Designing a nanobody against an ACT domain-containing protein

The target was an ACT domain-containing protein from an Oscillospiraceae bacterium: MFVKQVSVFLENKAGKLGNITGILRKEKIDIRAFSIADTTEFGILRLIVKEPERAVDVLRNADMTAQLNEVLVAVMPDKIGSFDEVVRPICEAGIDIKYLYSFIGEKEATGRIAICADDMKKAYAVLKEHGCEISEQEDI

The starting binder was a nanobody of 114 residues: QVQLVETGGGLVQPGGSLRLSCTASGFTFSNYFMTWYRQAPGKQRELVAVIFDDPDVTNYTDSVRGRFTISRDNTKNMVYLQMNSLKPEDTAVYYCNVEESRSWGQGTQVTVSS

Predicted complex (target, then binder):
């Protein structure tokens, strides 16, 4: 049903993002999708990886503050209107989308997006009812 | 729409303790990480502590690590900062905040006088 996202606390200091990407590169952890939520004083880096538990362990061993949380991963055909076809049913059901972001390096004619909503089980049910393909952790 | 109200500040002797509270409204509290900041006179506001939506995932600035504990109660929409072994350098106005909010409350004054 849900995919595990890695969330990492970023201090507003030069080089912190580079430190994180360097750690992940050293540990051979491939980033499948990412997003940065930035505030005035700090940021949160959100990552989708194949091995989320190992990524959190690696980051915590490097004194980074990280957690796992759940997101939906929806598959979008690469055509006009596909994004609206995913987002609109969720919005019409009265579910707030907290954030979303796209995957990188997807194969031709398809894309995937990570979605966090305030009612994740209801959002899943709405997307399934509308025929949306949902990825599992093993599909990452 | 986001409202943040800090309470629990006061005057305390060095070595003393205070517990700050933050009441939050206008958002789904349990889905957001929460923070405490402080601002001393003539200084920039600085991060003190952060707590993720997983309440076991926290971080602190070095100057308070081991003395301060951030916690949350999602049933009451409350964030707390337990401050132990207080020092004169901890004197500041303390603010809570939420990850996406640009709104600040009035803060609560903590004064540690020798």
């Amino acid at each position: 049903m849900f995919v595990k996202q890695v969330s990492v606390f970023l201090e507003n200091k030069a080089g912190k993002l580079g430190n994180i990407t360097g750690i992940l590169r050293k540990e051979k952890i491939d980033i499948r999708a990412f997003s940065i939520a930035d505030t005035t004083e700090f940021g949160i880096l959100r990552l989708i990886v194949k091995e989320p538990e190992r990524a959190v362990d690696v980051l915590r061993n490097a004194d980074m503050t990280a957690q796992l949380n759940e997101v939906l991963v929806a598959v979008m055909p690469d055509k006009i209107g596909s994004f609206d076809e995913v987002v609109r049913p969720i919005c019409e059901a009265g579910i707030d989308i907290k954030y979303l972001y796209s995957f990188i390096g997807e194969k031709e004619a398809t894309g995937r997006i990570a979605i966090c909503a305030d009612d994740m089980k209801k959002a899943y049910a709405v997307l399934k009812e509308h025929g949306c393909e949902i990825s599992e952790q093993e599909d990452i | 729409q986001v409202q943040l109200v800090e309470t629990g500040g006061g005057l305390v002797q060095p070595g003393g303790s205070l517990r700050l509270s933050c009441t939050a409204s206008g958002f789904t509290f349990s889905n957001y990480f929460m923070t405490w900041y402080r601002q001393a006179p003539g200084k920039q506001r600085e991060l003190v502590a952060v707590i993720f939506d997983d309440p076991d995932v926290t971080n602190y600035t070095d100057s308070v690590r081991g003395r301060f504990t951030i916690s949350r109660d999602n049933t009451k929409n409350m964030v707390y900062l337990q401050m132990n072994s207080l020092k004169p350098e901890d004197t500041a106005v303390y603010y809570c905040n939420v990850e996406e909010s640009r709104s600040w409350g009035q803060g609560t004054q903590v004064t540690v006088s020798s």

The site lay mainly on the target's strands and adjoining loops, with a hydrophobic patch at Phe9, Phe42 and Ile44, a polar stretch around Thr65 and Gln67, and the charged Lys98. All structures and outcomes here were computed, and none came from an assay. Residues are numbered sequentially along each chain, with no antibody numbering scheme. Each candidate was made from, and compared with, the reference, meaning the best design so far.

Candidate 1 combined Asp53Asn in CDR2 with Glu99Asp in CDR3. Asp53 had hydrogen-bonded to the target's Gln67, and Glu99 had formed a salt bridge with its Lys98. Predicted binding was essentially unchanged, and the starting design remained the reference. Both new residues kept those partners, probably because their chemistry was similar. The binder's Glu100 gained a salt bridge with the target's Arg46, while its Tyr37 and Val57 lost packing contacts.

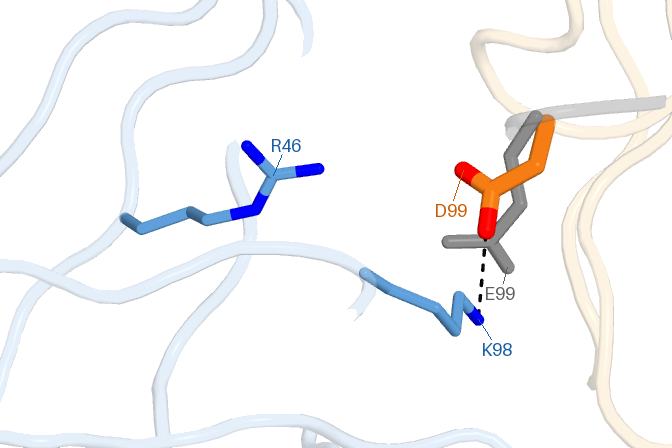
Glu99Asp near target Arg46 and Lys98, with the old binder laid onto the new pose, the old side chain in gray, the new one in orange and target residues in blue. In every panel, a dashed line is a polar contact in that particular model; the text follows the consensus of the predictions, so the two can differ.

Candidate 2 made two CDR2 substitutions, Phe52Ile and Val57Ile. Phe52 had rested against the target's Ser7, Phe9, Ile44, Thr65 and Gln67, and Val57 against Gln67. Predicted affinity fell, and the pair was dropped. No reliable bound structure emerged. Losing so well connected a ring was a plausible cause, although the two substitutions could not be separated here.

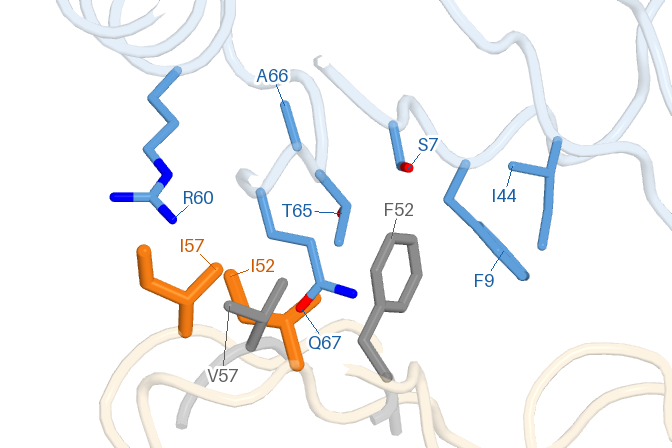
Phe52Ile and Val57Ile, with target residues including Phe9, Ile44, Thr65 and Gln67.

Candidate 3 paired Phe33Val in CDR1 with Glu100Gly in CDR3. Phe33 had lain against the target's Phe42 and Ile44, whereas Glu100 had no lasting contact. The predicted effect was positive, and this became the reference. Val33 kept only Ile44, and Gly100 grazed the target's Thr39. The binder's Val57 also reached Thr65, and its Glu99 reached Ile44. Shedding an unpaired charge may have helped, but the contacts gave no clear explanation.

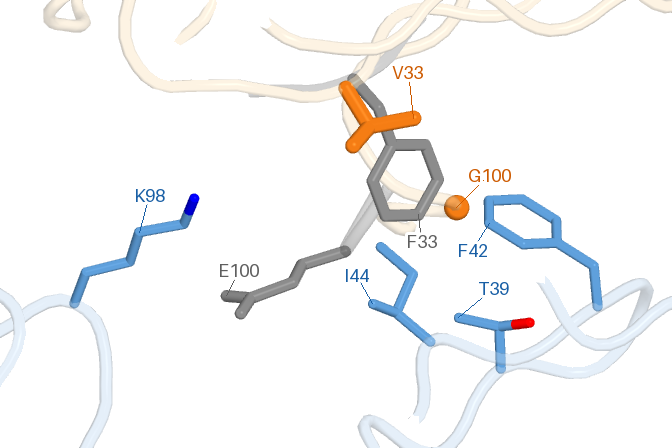
Phe33Val and Glu100Gly, with target Thr39, Phe42, Ile44 and Lys98.

Candidate 4 introduced two tyrosines into CDR2, Phe52Tyr and Asn59Tyr. In this reference, Phe52 had touched the target's Ser7, Phe9 and Gln67, while Asn59 had leaned on Phe9 and hydrogen-bonded to Thr65. Predicted binding was much weaker, so neither was kept. The complex could not be modelled with confidence. An added hydroxyl at 52 or a bulky ring at 59 might have crowded the surface around Phe9.

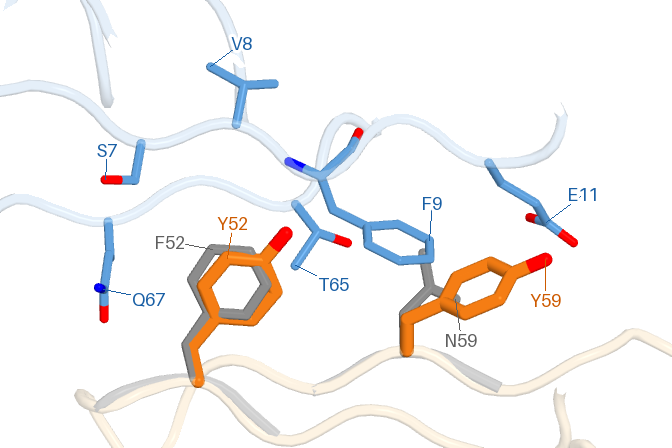
Phe52Tyr and Asn59Tyr laid onto the earlier design's pose, with target residues including Ser7, Phe9, Thr65 and Gln67.

Candidate 5 carried Phe52Ile alone, replacing the ring that met the target's Ser7, Phe9 and Gln67. Predicted affinity fell sharply, and the reference stood. There was no trustworthy pose to inspect, but this time the loss belonged to one substitution. Isoleucine is also hydrophobic, so the position probably needed the breadth and flat shape of phenylalanine as well.

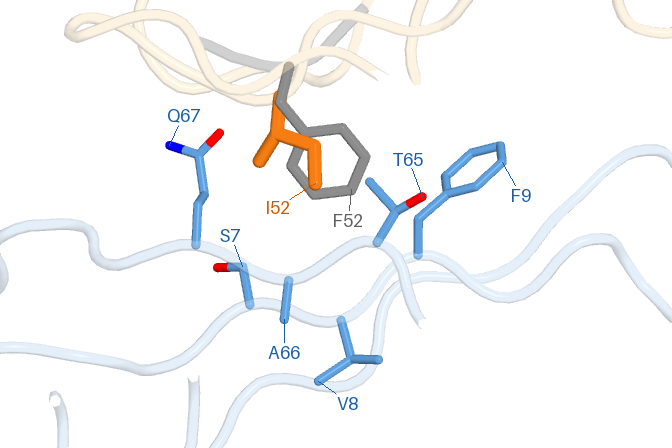
Phe52Ile, with target residues including Ser7, Phe9 and Gln67.

Candidate 6 brought together Val33Tyr in CDR1 and Val57Gly in CDR2. Val33 had touched the target's Ile44, and Val57 its Thr65 and Gln67. Predicted binding was stronger, and both were carried forward. Tyr33 covered Phe42 as well as Ile44, while Gly57 only brushed Thr65. Elsewhere in CDR2, Phe52 reached the target's Ala66, Asp53 hydrogen-bonded to Asn69, and Asp54 formed a salt bridge with Arg60, although Glu99 in CDR3 left Ile44. The ring may have filled the hydrophobic patch, or the smaller residue at 57 may have let CDR2 settle closer.

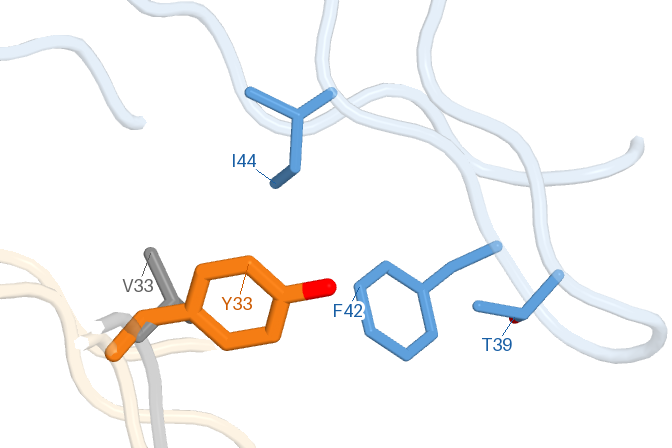
Val33Tyr, with target Thr39, Phe42 and Ile44.

Candidate 7 combined Gly57Leu with Glu99Trp. Gly57 had made only glancing contact with the target's Thr65, and Glu99 had formed salt bridges with its Arg46 and Lys98. The predicted effect was strongly negative, and the candidate was set aside. Its placement on the target was uncertain. Tryptophan removed a negative charge facing two basic residues, and leucine added bulk beside Thr65, so either could have been responsible.

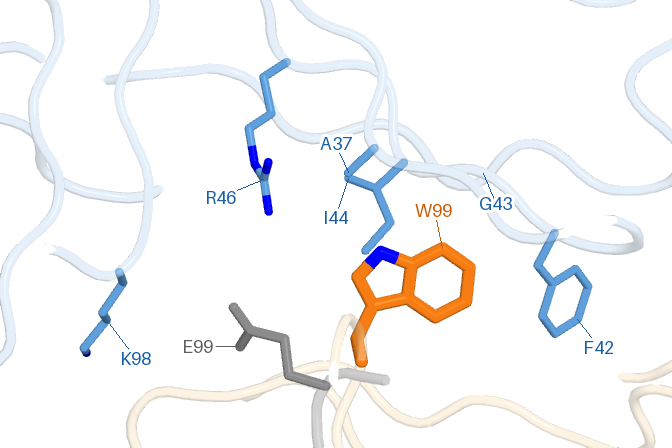
Glu99Trp, with target residues including Phe42, Ile44, Arg46 and Lys98.

Candidate 8 changed neighbours in CDR2, with Thr58Val and Asn59Leu. Both original residues had hydrogen-bonded to the target's Thr65, Thr58 through a backbone bond, and Asn59 had also touched Phe9. Predicted affinity fell steeply, leaving the reference in place. No dependable complex was obtained. The new side chains roughly preserved size but could not hydrogen-bond, which suggested that polarity mattered along this stretch.

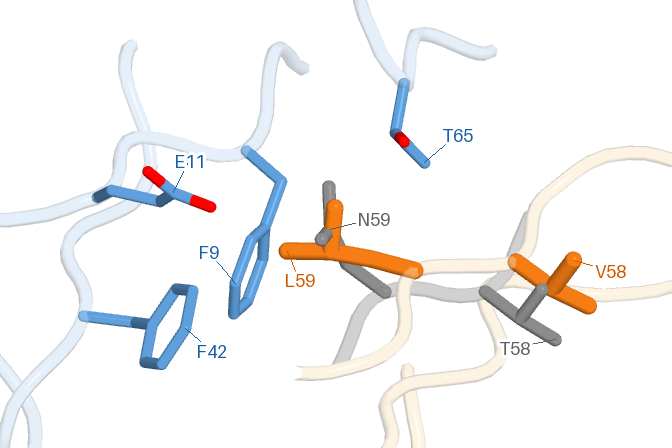
Thr58Val and Asn59Leu, with target Phe9, Glu11, Phe42 and Thr65.

Candidate 9 paired Phe52Leu with Asp54Ser. Phe52 had spanned the target's Phe9, Ile44, Thr65, Ala66 and Gln67, and Asp54 had a salt bridge with Arg60 and a backbone hydrogen bond to Gln67. Predicted binding was far weaker, and both were discarded. Leu52 retained only Thr65 and Gln67. Ser54 hydrogen-bonded to Gln67 but had no charge to offer Arg60, and the binder's Asp62 lost a salt bridge with the target's Lys13. Reduced hydrophobic coverage and lost charge pairs probably both contributed.

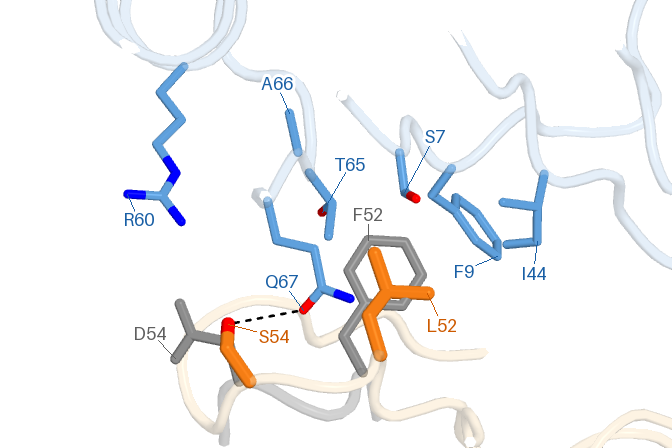
Phe52Leu and Asp54Ser, with target residues including Phe9, Ile44, Arg60 and Gln67.

Candidate 10 made Tyr32Asn in CDR1 and Asp53Glu in CDR2. Tyr32 had rested on the target's Lys98, while Asp53 had packed against Gln67 and hydrogen-bonded to its backbone region and to Asn69. Predicted affinity rose, making this the new reference. Asn32 touched Lys98 only lightly, and Glu53 hydrogen-bonded to both Gln67 and Asn69. The longer acid may have met those amides more comfortably, but neither substitution was tested alone.

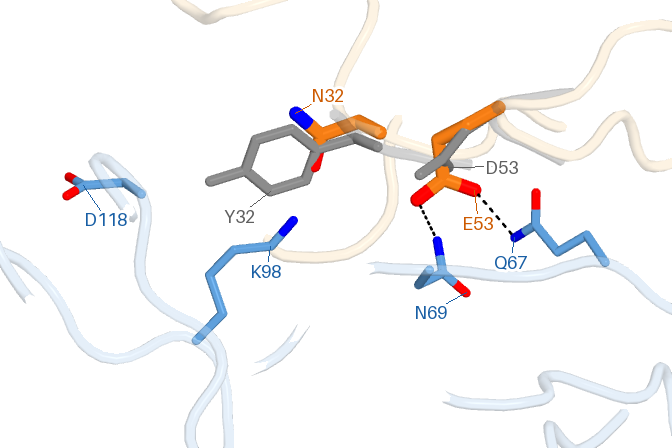
Tyr32Asn and Asp53Glu, with target Gln67, Asn69, Lys98 and Asp118.

Candidate 11 combined Tyr33Ala with Asn59Lys. Tyr33 had covered the target's Phe42 and Ile44, and Asn59 had touched Phe9 while hydrogen-bonding to Thr65. The predicted effect was negative and large, so the reference was retained. The binding arrangement was unresolved. Valine had been acceptable at 33, but alanine may have been too small to reach the patch, and a long, charged lysine may have fitted poorly where asparagine had sat.

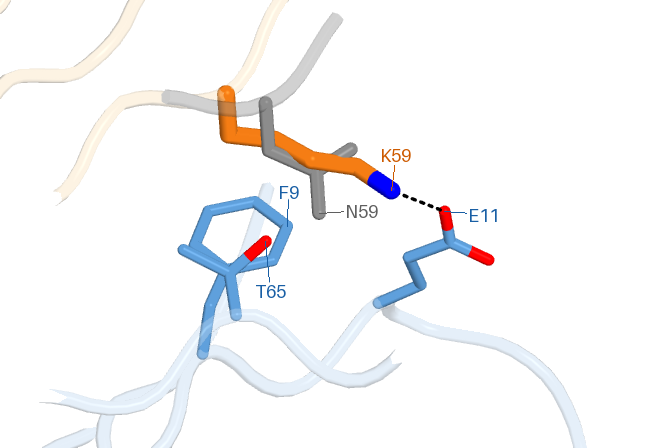
Asn59Lys, with target Phe9, Glu11 and Thr65.

Candidate 12 replaced two acids, through Glu53Leu and Glu99Gln. Glu53 had hydrogen-bonded to the target's Gln67 and Asn69, while Glu99 had no persistent contact in this reference. Predicted binding was much weaker, and neither went forward. No convincing pose was found. Leucine's side chain could not supply those hydrogen bonds, though losing the charge at 99, which had paired with Lys98 in earlier designs, may also have mattered.

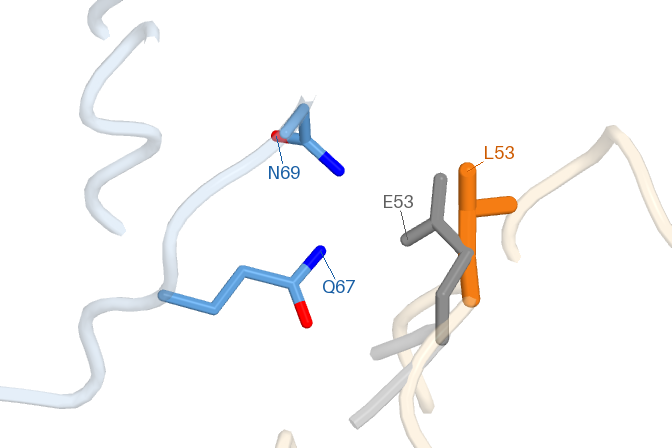
Glu53Leu, with target Gln67 and Asn69.

Candidate 13 joined Asn31Glu in CDR1 with Phe52Leu in CDR2. Asn31 had a backbone hydrogen bond to the target's Lys98, and Phe52 had contacted Phe9, Ile44 and the stretch from Thr65 to Gln67. Predicted affinity fell, and the reference held. Glu31 preserved the backbone bond without adding a salt bridge. Leu52 again reached only Thr65 and Gln67, making its withdrawal from the hydrophobic patch the likelier cause.

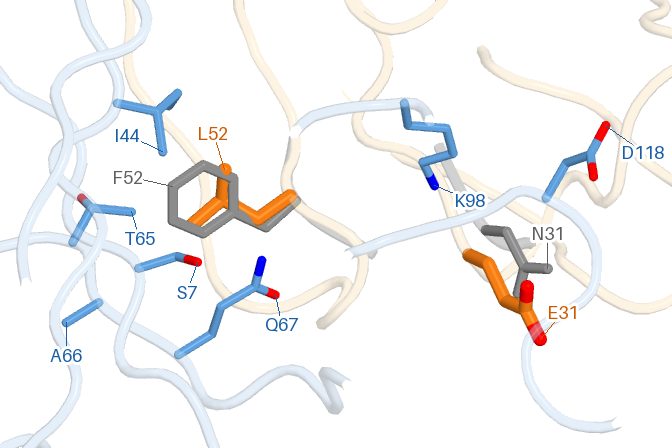
Asn31Glu and Phe52Leu, with target residues including Ile44, Thr65, Gln67 and Lys98.

Candidate 14 altered adjacent CDR2 residues, with Phe52His and Glu53Asn. Phe52 had bridged the target's hydrophobic patch and its Thr65 to Gln67 stretch, and Glu53 had bonded to Gln67 and Asn69. The predicted effect was strongly negative, and the pair was dropped. The modelled complex was too uncertain to interpret. Since asparagine at 53 had been tolerated in candidate 1, suspicion fell mainly on histidine, whose ring is smaller and more polar than phenylalanine's.

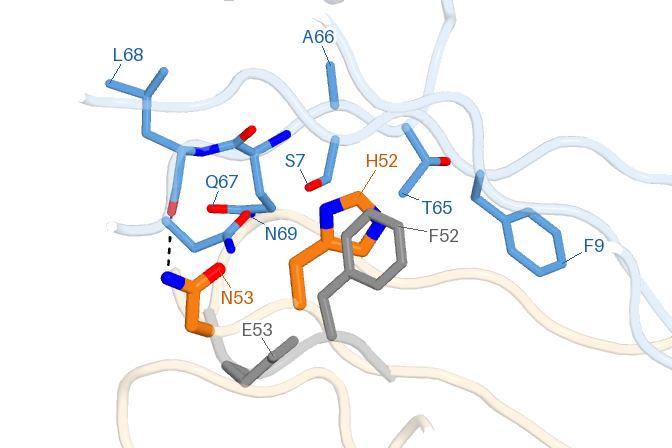
Phe52His and Glu53Asn, with target residues including Phe9, Thr65, Gln67 and Asn69.

Candidate 15 carried Gly57Ala alone, at a CDR2 position that had just skimmed the target's Thr65. Predicted binding was stronger, and this became the reference. Ala57 lightly touched Thr65, Ala66 and Gln67. The binder's Leu47 regained contact with the target's Phe9, while its Phe52 lost Ala66. A methyl group probably filled a little space without crowding, and may also have steadied the loop.

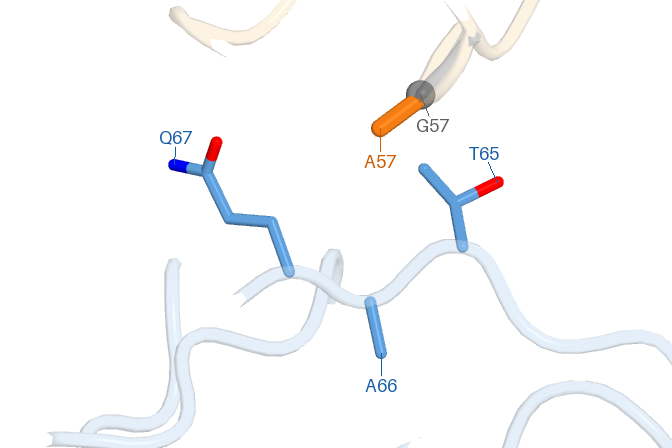
Gly57Ala, with target Thr65, Ala66 and Gln67.

Candidate 15 was the best design overall, with far stronger predicted binding than the start and a confidently modelled interface. It differed from the start by Tyr32Asn, Phe33Tyr, Asp53Glu, Val57Ala and Glu100Gly: QVQLVETGGGLVQPGGSLRLSCTASGFTFSNNYMTWYRQAPGKQRELVAVIFEDPDATNYTDSVRGRFTISRDNTKNMVYLQMNSLKPEDTAVYYCNVEGSRSWGQGTQVTVSS

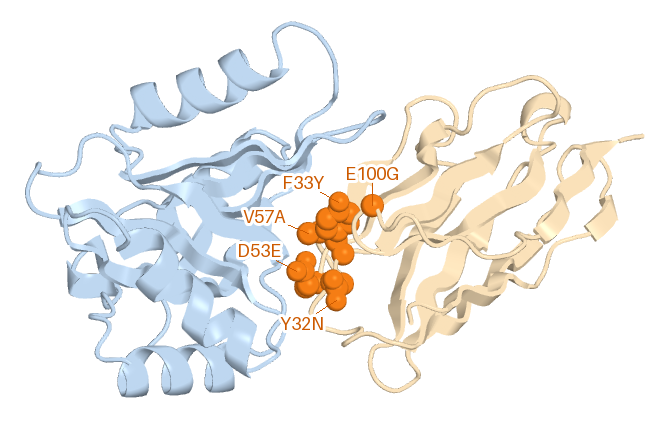
The whole final complex, with the target in pale blue, the binder in pale orange and the side chains that differ from the start as orange spheres.

The predictions favored a binder that covered the target's hydrophobic patch and surrounded it with matched polar contacts. The clearest preference was for phenylalanine at binder position 52, against the target's Phe9 and Ile44, since every candidate with isoleucine, leucine, tyrosine or histidine there had weaker predicted binding. The binder's Tyr33 covered Phe42 and Ile44, supported on the patch by its Thr35, Leu47 and Val50.

Along the target's strand from Thr65 to Asn69, the predictions favored a hydrogen-bonding residue such as glutamate at binder position 53, a small alanine at 57, and the polar Thr58 and Asn59. They also favored keeping acids at 54 and 99, opposite the target's Arg60 and Lys98. The changes to avoid were replacing Phe52, adding bulk at 57 or 59, shrinking 33 to alanine, and trading polar or charged contacts for hydrophobic side chains. Apart from the Phe52Ile and Gly57Ala results, these preferences were inferred from paired substitutions and modelled contacts, and were correspondingly less certain.